Designing a nanobody against a CdiI domain protein

The target was a CdiI C-terminal domain-containing protein from Actinokineospora bangkokensis, possibly a single domain of it. Its site consisted of strands bearing hydrophobic side chains, bordered by loops and helices with many charged ones.

Target sequence: MSTAHWQPQDYRNSWALALRELLAAEVVDSCLVTSITEPAMSNFISCWPLYRRGEKVHVQEALIFLDVLEVPFDEHRPWLSVRPRRTVSEDGLAISEWVTSVGDVREFARTLGTAEGGEVDDGLREDLRG

Starting nanobody (VHH): QVQLQESGGGLVQPGGSLRLSCAASGSTLRPVAMGWYRQVPGKERELVATIQSNGYTSFADSARGRFTISRGNAKNTVYLQMNNLKPEDTAVYYCWSLYLSGGFYQTWGQGTQVTVSS

Backbone model:
Amino acid sequence: MSTAHWQPQDYRNSWALALRELLAAEVVDSCLVTSITEPAMSNFISCWPLYRRGEKVHVQEALIFLDVLEVPFDEHRPWLSVRPRRTVSEDGLAISEWVTSVGDVREFARTLGTAEGGEVDDGLREDLRG
Amino acid sequence: QVQLQESGGGLVQPGGSLRLSCAASGSTLRPVAMGWYRQVPGKERELVATIQSNGYTSFADSARGRFTISRGNAKNTVYLQMNNLKPEDTAVYYCWSLYLSGGFYQTWGQGTQVTVSS
């Protein structure tokens, strides 16, 4: 019936770790896994790569295809599978991104530390779209 | 409801080239990704190349440097240019598309045979 691999709490736990990684250094790449299904049903993951460069965080949308990873995907450290930031694809097309601040990320990470249940997902969308 | 129409397969000598084409129809939704998988009988279907709506491309190691992937003007068509073909590239090649509409939905083509005769 459902092909979901993670429950909402798994996403929240993963996002908390990803944001901790992002806040640990002024130049760092992380990601928020937005969709992960059972590998037998799908061999890709949807995510928001987060590229921190000082006080700015550049955010993209991407699919990670598991079959082409040099190192197997690590569900506990998904940022290890994030490609280096690019603004132009390999075939010359612009890669869309938006920018938020480290301050906004810190505030969101704080709310993850206090939340249980589904409210965090709605807050994330509002905070990051911002 | 979404239909994928492949063309361009065939028989080719080692070192040769083929271009595969795939057109999506039957929906007004634009795919978030399109690409190509291949399957040798008795083995699992494997990714060859994909292109995402944002232009980002992915290639299997066996294809990188020899194959290129591109999209047509309406972005409902995908092309796979295969150069320097080898006998191990012999397989059925399937067009694949991915749509987002409340969830992710995949659609597969019927497949086109590529045979590289050594």
């Amino acid at each position: 019936m459902s092909t979901a691999h993670w429950q909402p709490q798994d996403y929240r736990n993963s996002w908390a770790l990803a944001l901790r990684e992002l806040l640990a250094a002024e130049v760092v790449d992380s990601c928020l896994v937005t969709s992960i299904t059972e590998p037998a049903m799908s061999n890709f993951i949807s995510c928001w790569p987060l590229y921190r460069r000082g006080e700015k965080v550049h955010v993209q949308e991407a699919l990670i295809f598991l079959d082409v990873l040099e190192v197997p995907f690590d569900e506990h450290r998904p940022w290890l599978s994030v490609r280096p930031r690019r603004t132009v694809s390999e075939d010359g097309l612009a890669i869309s991104e938006w920018v938020t601040s480290v301050g906004d990320v810190r505030e969101f990470a704080r709310t993850l530390g206090t939340a249980e249940g589904g409210e965090v997902d709605d807050g994330l969308r509002e905070d990051l779209r911002g | 409801q979404v239909q994928l129409q492949e063309s361009g397969g065939g028989l080719v000598q080692p070192g040769g080239s083929l271009r595969l084409s795939c057109a999506a129809s039957g929906s007004t939704l634009r795919p978030v990704a399109m690409g190509w998988y291949r399957q040798v009988p008795g083995k699992e279907r494997e990714l060859v190349a994909t292109i995402q709506s944002n232009g980002y491309t992915s290639f299997a190691d066996s294809a990188r440097g020899r194959f290129t992937i591109s999209r047509g003007n309406a972005k409902n068509t995908v092309y796979l240019q295969m150069n320097n073909l080898k006998p191990e590239d012999t397989a059925v090649y399937y067009c694949w598309s991915l749509y987002l509409s409340g969830g992710f939905y995949q659609t597969w083509g019927q497949g086109t045979q590529v045979t590289v005769s050594s």

Residues are numbered sequentially along each chain, not by an antibody scheme. All structures and outcomes came from computation, and none was measured in the laboratory.

Initially, the binder's Leu47, Thr50 and Trp96 lay against target Phe65, its CDR3 covered target Phe44, and its CDR2 supplied most of the hydrogen bonds. Each step modified the current lead, the best design so far, beginning with this nanobody.

Step 1, Y56R, replaced a CDR2 tyrosine that hydrogen-bonded to target Arg83 and rested against it and Ile95. The substitution was predicted to weaken binding and was dropped. No reliable pose emerged, so repulsion from Arg83 in this setting was only a possible cause.

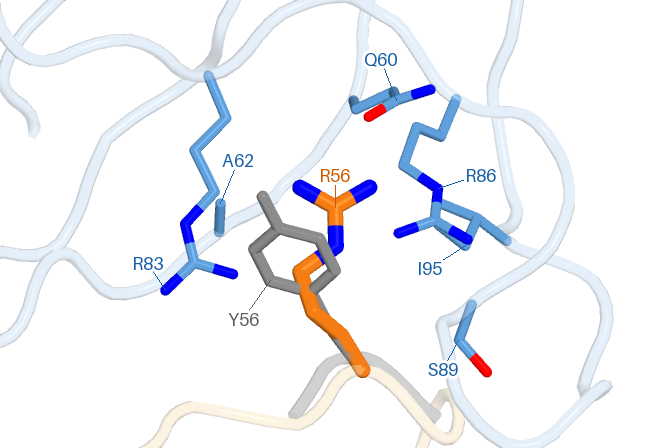
Y56R laid onto the earlier pose, with the old side chain gray, the new one orange and target residues, including Arg83 and Ile95, blue. Here and below, any dashes link polar atoms that lie close in one sampled model; the text goes by what most predictions agree on, which may be fewer bonds.

Step 2, N54L, changed a CDR2 asparagine that hydrogen-bonded to the backbone of target Glu61. The result was a predicted loss, and Asn54 stayed. The variant could not be placed with confidence, but leucine's side chain cannot make that bond, which may have mattered.

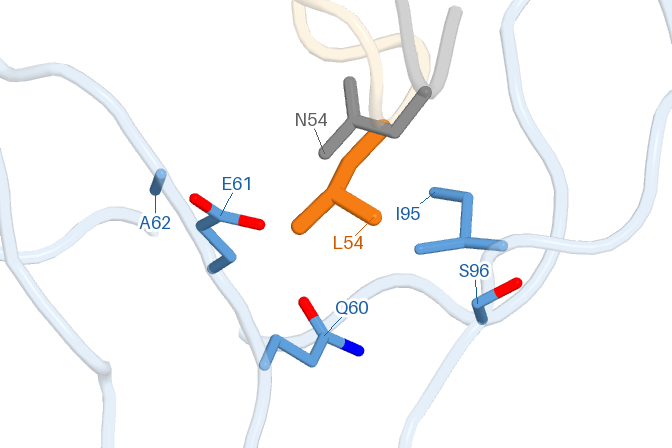
N54L beside target Glu61, Ile95 and Ser96.

In step 3, Q52L altered a CDR2 glutamine that touched target Leu63 and hydrogen-bonded to its backbone. This was expected to reduce affinity and was set aside. The binding geometry was uncertain; the position plausibly needed a polar tip.

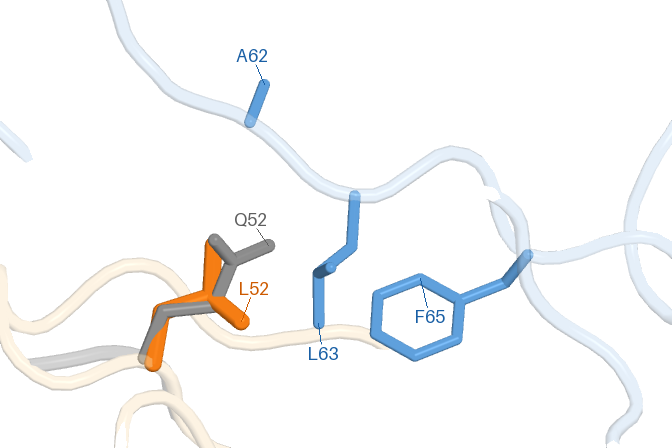
Q52L with target Ala62, Leu63 and Phe65.

Step 4, F59M, exchanged a CDR2 phenylalanine that only grazed target Val68 and Glu90. Predicted binding was essentially unchanged, and the current lead stood. Methionine brushed Val68 alone, suggesting that neither hydrophobic side chain contributed much.

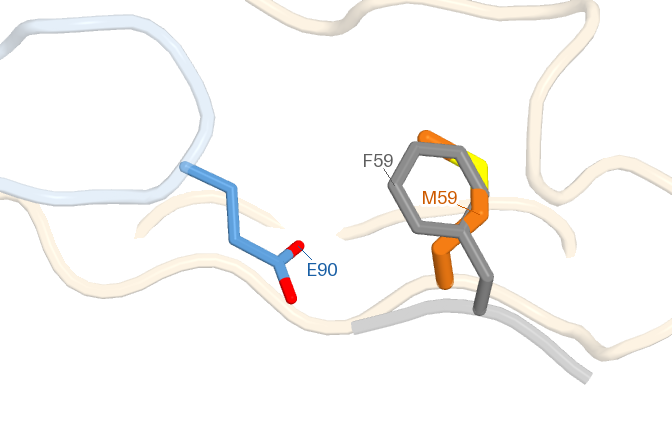
F59M near target Glu90.

Step 5, A33S, added a hydroxyl to a CDR1 alanine in faint contact with target Leu63. The modelled interface deteriorated, so alanine remained. Without a dependable pose, one could only suspect that a polar group was unwelcome beside the hydrophobic patch.

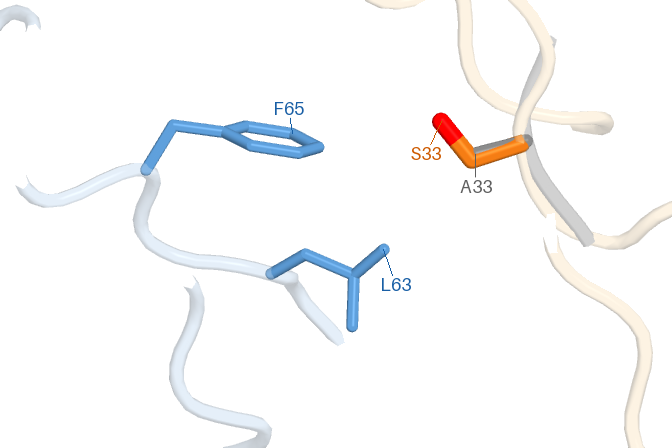
A33S superimposed on the earlier pose, with target Leu63 and Phe65.

In step 6, L98M replaced a CDR3 leucine lying against target Phe44. Weaker binding was predicted, and leucine was retained. No convincing complex was obtained, although flexible methionine may have fitted the aromatic ring less well.

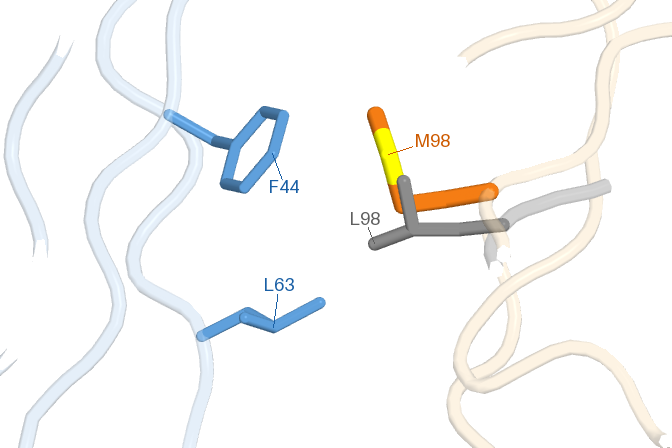
L98M beside target Phe44 and Leu63.

Step 7, Y56N, put a small amide in place of the tyrosine contacting target Arg83 and Ile95. It brought a predicted loss and was discarded. The pose was unresolved; asparagine was perhaps too short to reach those partners.

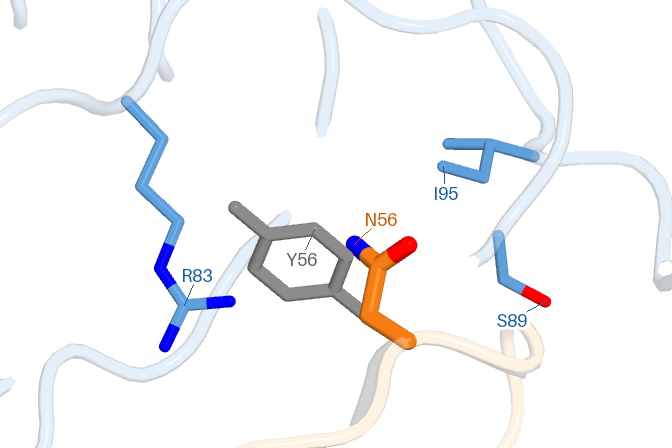
Y56N overlaid on the earlier pose, with target Arg83, Ser89 and Ile95.

Step 8, Q52V, swapped the glutamine bonded to the backbone of target Leu63 for a short, branched residue. Affinity was expected to fall, leaving the current lead in place. No trustworthy arrangement was found, but valine, like leucine, may have suffered from lacking a polar end.

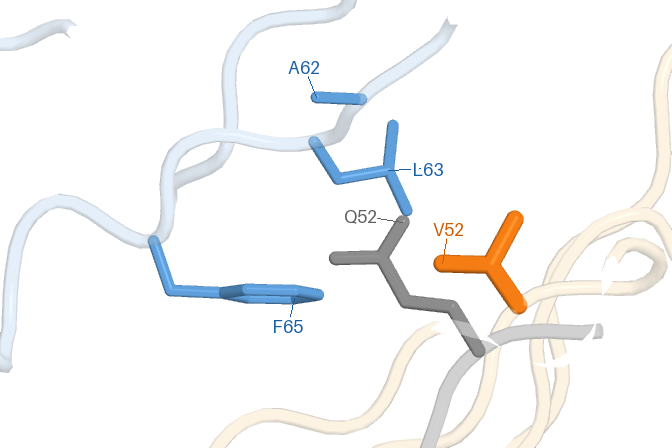
Q52V with target Ala62, Leu63 and Phe65.

Step 9, Q52E, turned the same glutamine on target Leu63 into an acid of similar shape. The predicted gain was large, and this became the current lead. Glu52 still touched Leu63 but traded the backbone hydrogen bond for a salt bridge with target Arg83, while binder Thr57 and Ser58 lost their hydrogen bonds to that arginine. Pairing charges while preserving glutamine's reach probably outweighed those losses.

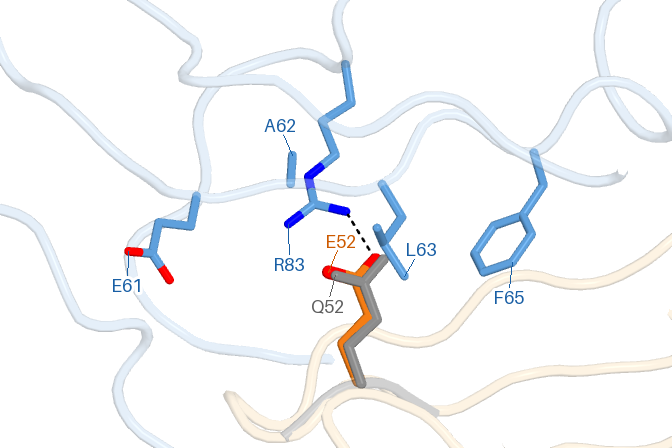
Q52E among target Leu63, Phe65 and Arg83.

In step 10, Y56D replaced the tyrosine, which now leaned on target Arg83 and Arg86. It was predicted to weaken binding greatly and was rejected. The variant had no reliable pose. As with asparagine, a short side chain may have sacrificed packing, even with a charge complementary to the arginines.

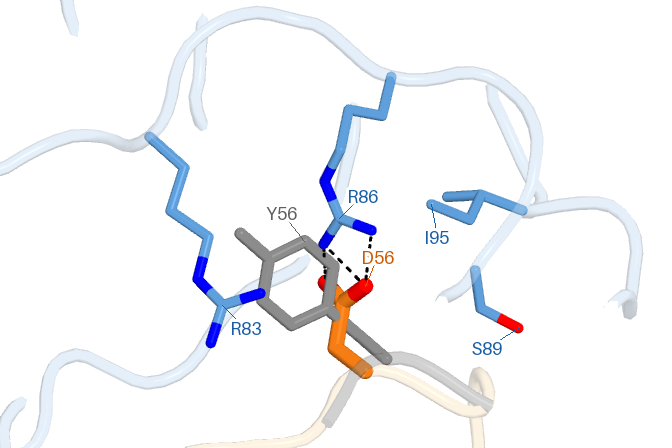
Y56D near target Arg83, Arg86 and Ile95.

Step 11, Y56F+F104L, changed that tyrosine together with a CDR3 phenylalanine covering target Ser35, Phe44 and Ser46. The modelled interface deteriorated, and neither substitution was kept. Phe56 lay against target Arg83 and Ile95, whereas Leu104 scarcely reached its predecessor's partners. Among other shifts, binder Arg64 gained a salt bridge to target Glu90, and binder Gly55 lost its hydrogen bond to target Ser89. Thinner packing at position 104 was a plausible cause, though not an isolated one.

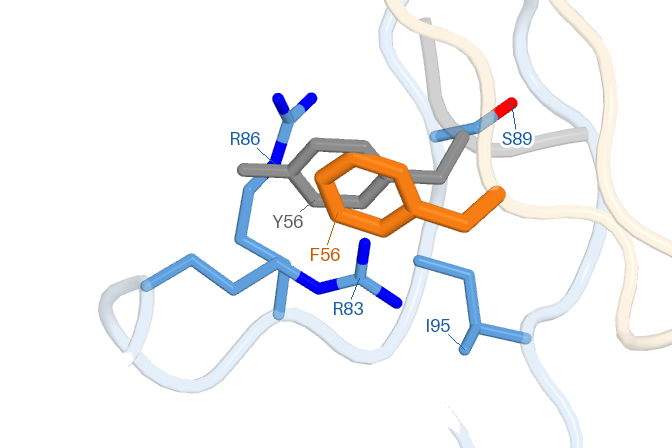
Y56F with target Arg83, Arg86, Ser89 and Ile95.

Step 12, G55Y+F59L, altered the CDR2 glycine whose backbone bonded to target Ser89 and the phenylalanine skimming target Val68 and Glu90. The pair was expected to reduce affinity and was dropped. Tyr55 met target Leu93, Leu59 remained peripheral, and binder Tyr56 gained a hydrogen bond to the backbone of target Pro84. Losing glycine's flexibility or its bond might have been responsible, but the two substitutions could not be separated.

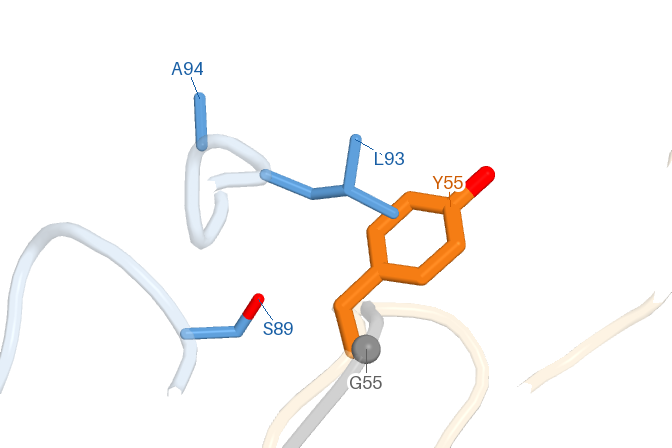
G55Y beside target Ser89, Leu93 and Ala94.

Step 13 was N54F+F104Y. The asparagine by then sat loosely near target Glu61, Arg83 and neighbouring loop residues, while the phenylalanine covered target Ser35, Phe44 and Ser46. A large predicted loss ruled the pair out. Phe54 contacted target Glu61 and Ser96, bonding backbone to backbone with the latter, and Tyr104 hydrogen-bonded to Ser46. However, binder Glu52 lost its salt bridge and binder Leu98 left target Leu63, so the new contacts may have displaced more valuable ones.

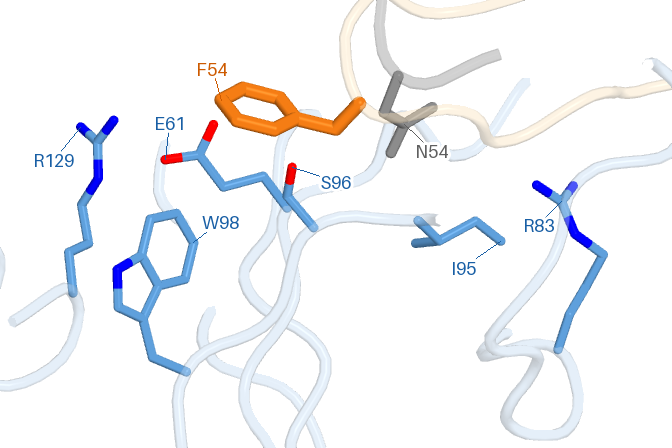
N54F among target Glu61, Arg83, Ile95 and Ser96.

In step 14, L98I moved the branch point of a leucine that now spanned target Phe44 and Leu63. The modelled interface deteriorated sharply, and Leu98 stayed. Isoleucine reached only Phe44, binder Ser58 came away from target Phe65, and binder Asp61 approached the like-charged target Glu70. Together with the methionine result, this suggested that leucine's shape mattered beyond its hydrophobicity.

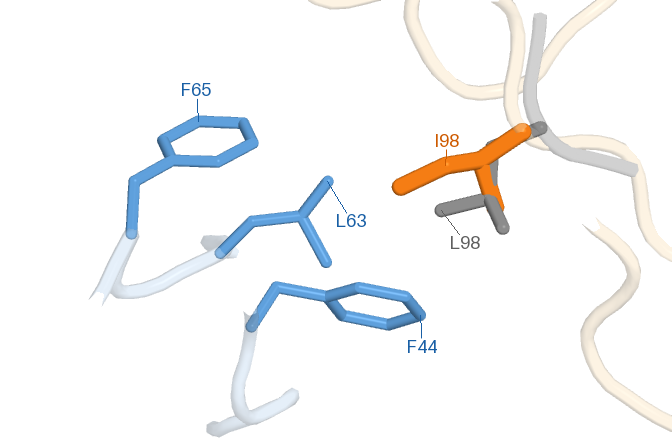
L98I with target Phe44, Leu63 and Phe65.

Step 15, Y56R+L100R, replaced the tyrosine on target Arg83 and Arg86 and a CDR3 leucine with no persistent target contact. The pair was predicted to strengthen binding and joined Q52E in the current lead. Arg56 hydrogen-bonded to target Tyr51 and Gln60 and lay along Ala62 and Ile95. Binder Thr57 regained its bond to target Arg83 and binder Arg64 paired with target Glu90, although the binder's Glu52 salt bridge and Gly55 hydrogen bond disappeared.

Both new arginines sat near like charges, Arg56 by target Arg83 and Arg100 by target Arg125, so the added bonds presumably compensated. Since Y56R alone gave a predicted loss in step 1, the difference may have come from Glu52 offsetting the local positive charge, from Arg100, or from both.

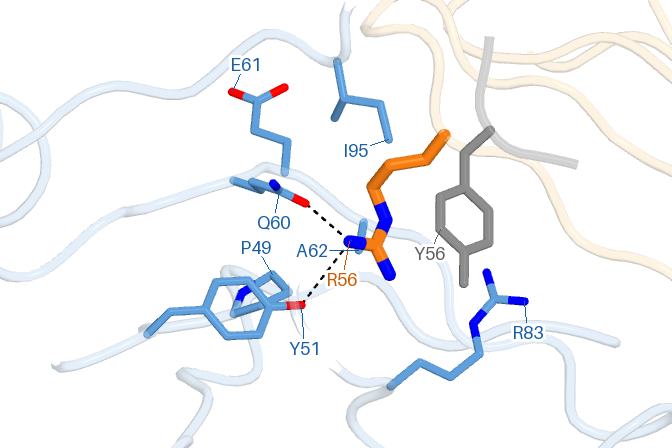
Y56R among target Tyr51, Gln60, Ala62, Arg83 and Ile95.

Step 16, T57L, changed a CDR2 threonine whose backbone hydrogen-bonded to target Arg83. Expected affinity stayed about level, and threonine was retained. Leucine preserved that bond, which needs no particular side chain, and touched target Ser89 and Asp91. Binder Asn54 lost contact with target Ser96, perhaps cancelling any benefit.

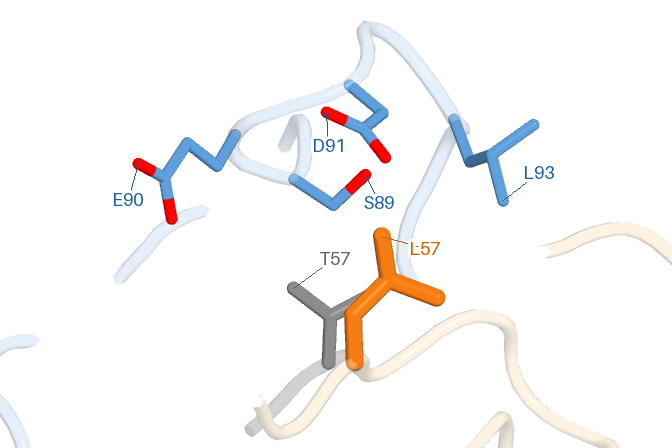
T57L beside target Ser89, Glu90, Asp91 and Leu93.

In step 17, F59R replaced the phenylalanine, which now rested against target Glu90. The substitution was expected to enhance affinity and was adopted. Arg59 formed salt bridges with target Glu90 and Asp91, while binder Ile51 met target Leu93 and binder Thr57 engaged target Ser89 and Asp91. A positive charge probably suited this acidic loop better than the hydrophobic residues tried there.

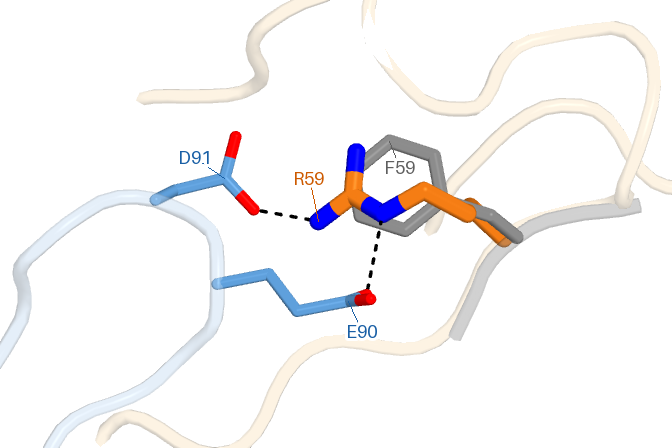
F59R with target Glu90 and Asp91.

The best design overall was Q52E+Y56R+F59R+L100R, with a confidently modelled interface and a large predicted gain over the start.

Final sequence: QVQLQESGGGLVQPGGSLRLSCAASGSTLRPVAMGWYRQVPGKERELVATIESNGRTSRADSARGRFTISRGNAKNTVYLQMNNLKPEDTAVYYCWSLYRSGGFYQTWGQGTQVTVSS

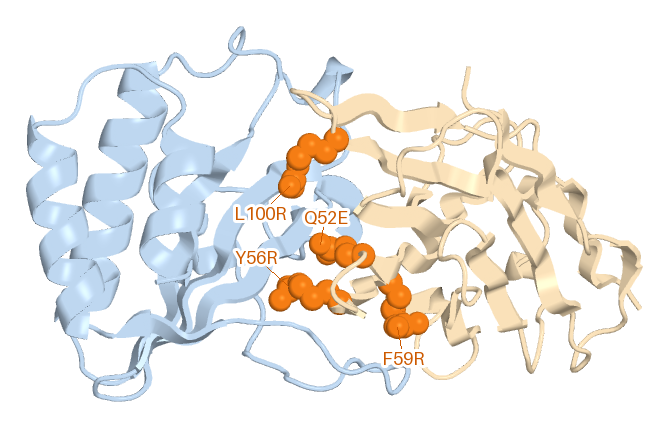
The whole final complex, with the target pale blue, the binder pale orange and side chains that differ from the start as orange spheres.

The predictions favored a binder that covered the target's Phe44, Leu63 and Phe65 with closely fitting side chains, supplied by Leu47, Thr50, Trp96, Leu98 and Phe104. Leucine was preferred at binder position 98; the support for phenylalanine at 104 came only from paired substitutions.

Around that patch, they favored a polar, charged CDR2: glutamate at 52 near target Leu63 and Arg83, asparagine at 54 to bond with the target backbone, and arginine at 59 facing target Glu90 and Asp91, assisted by framework Arg64. Arginine at 56 was favored only in the company of binder Glu52 and Arg100. They argued against hydrophobic residues at 52 or 54, short polar ones at 56, serine at 33 and, less certainly, a bulky replacement for glycine at 55.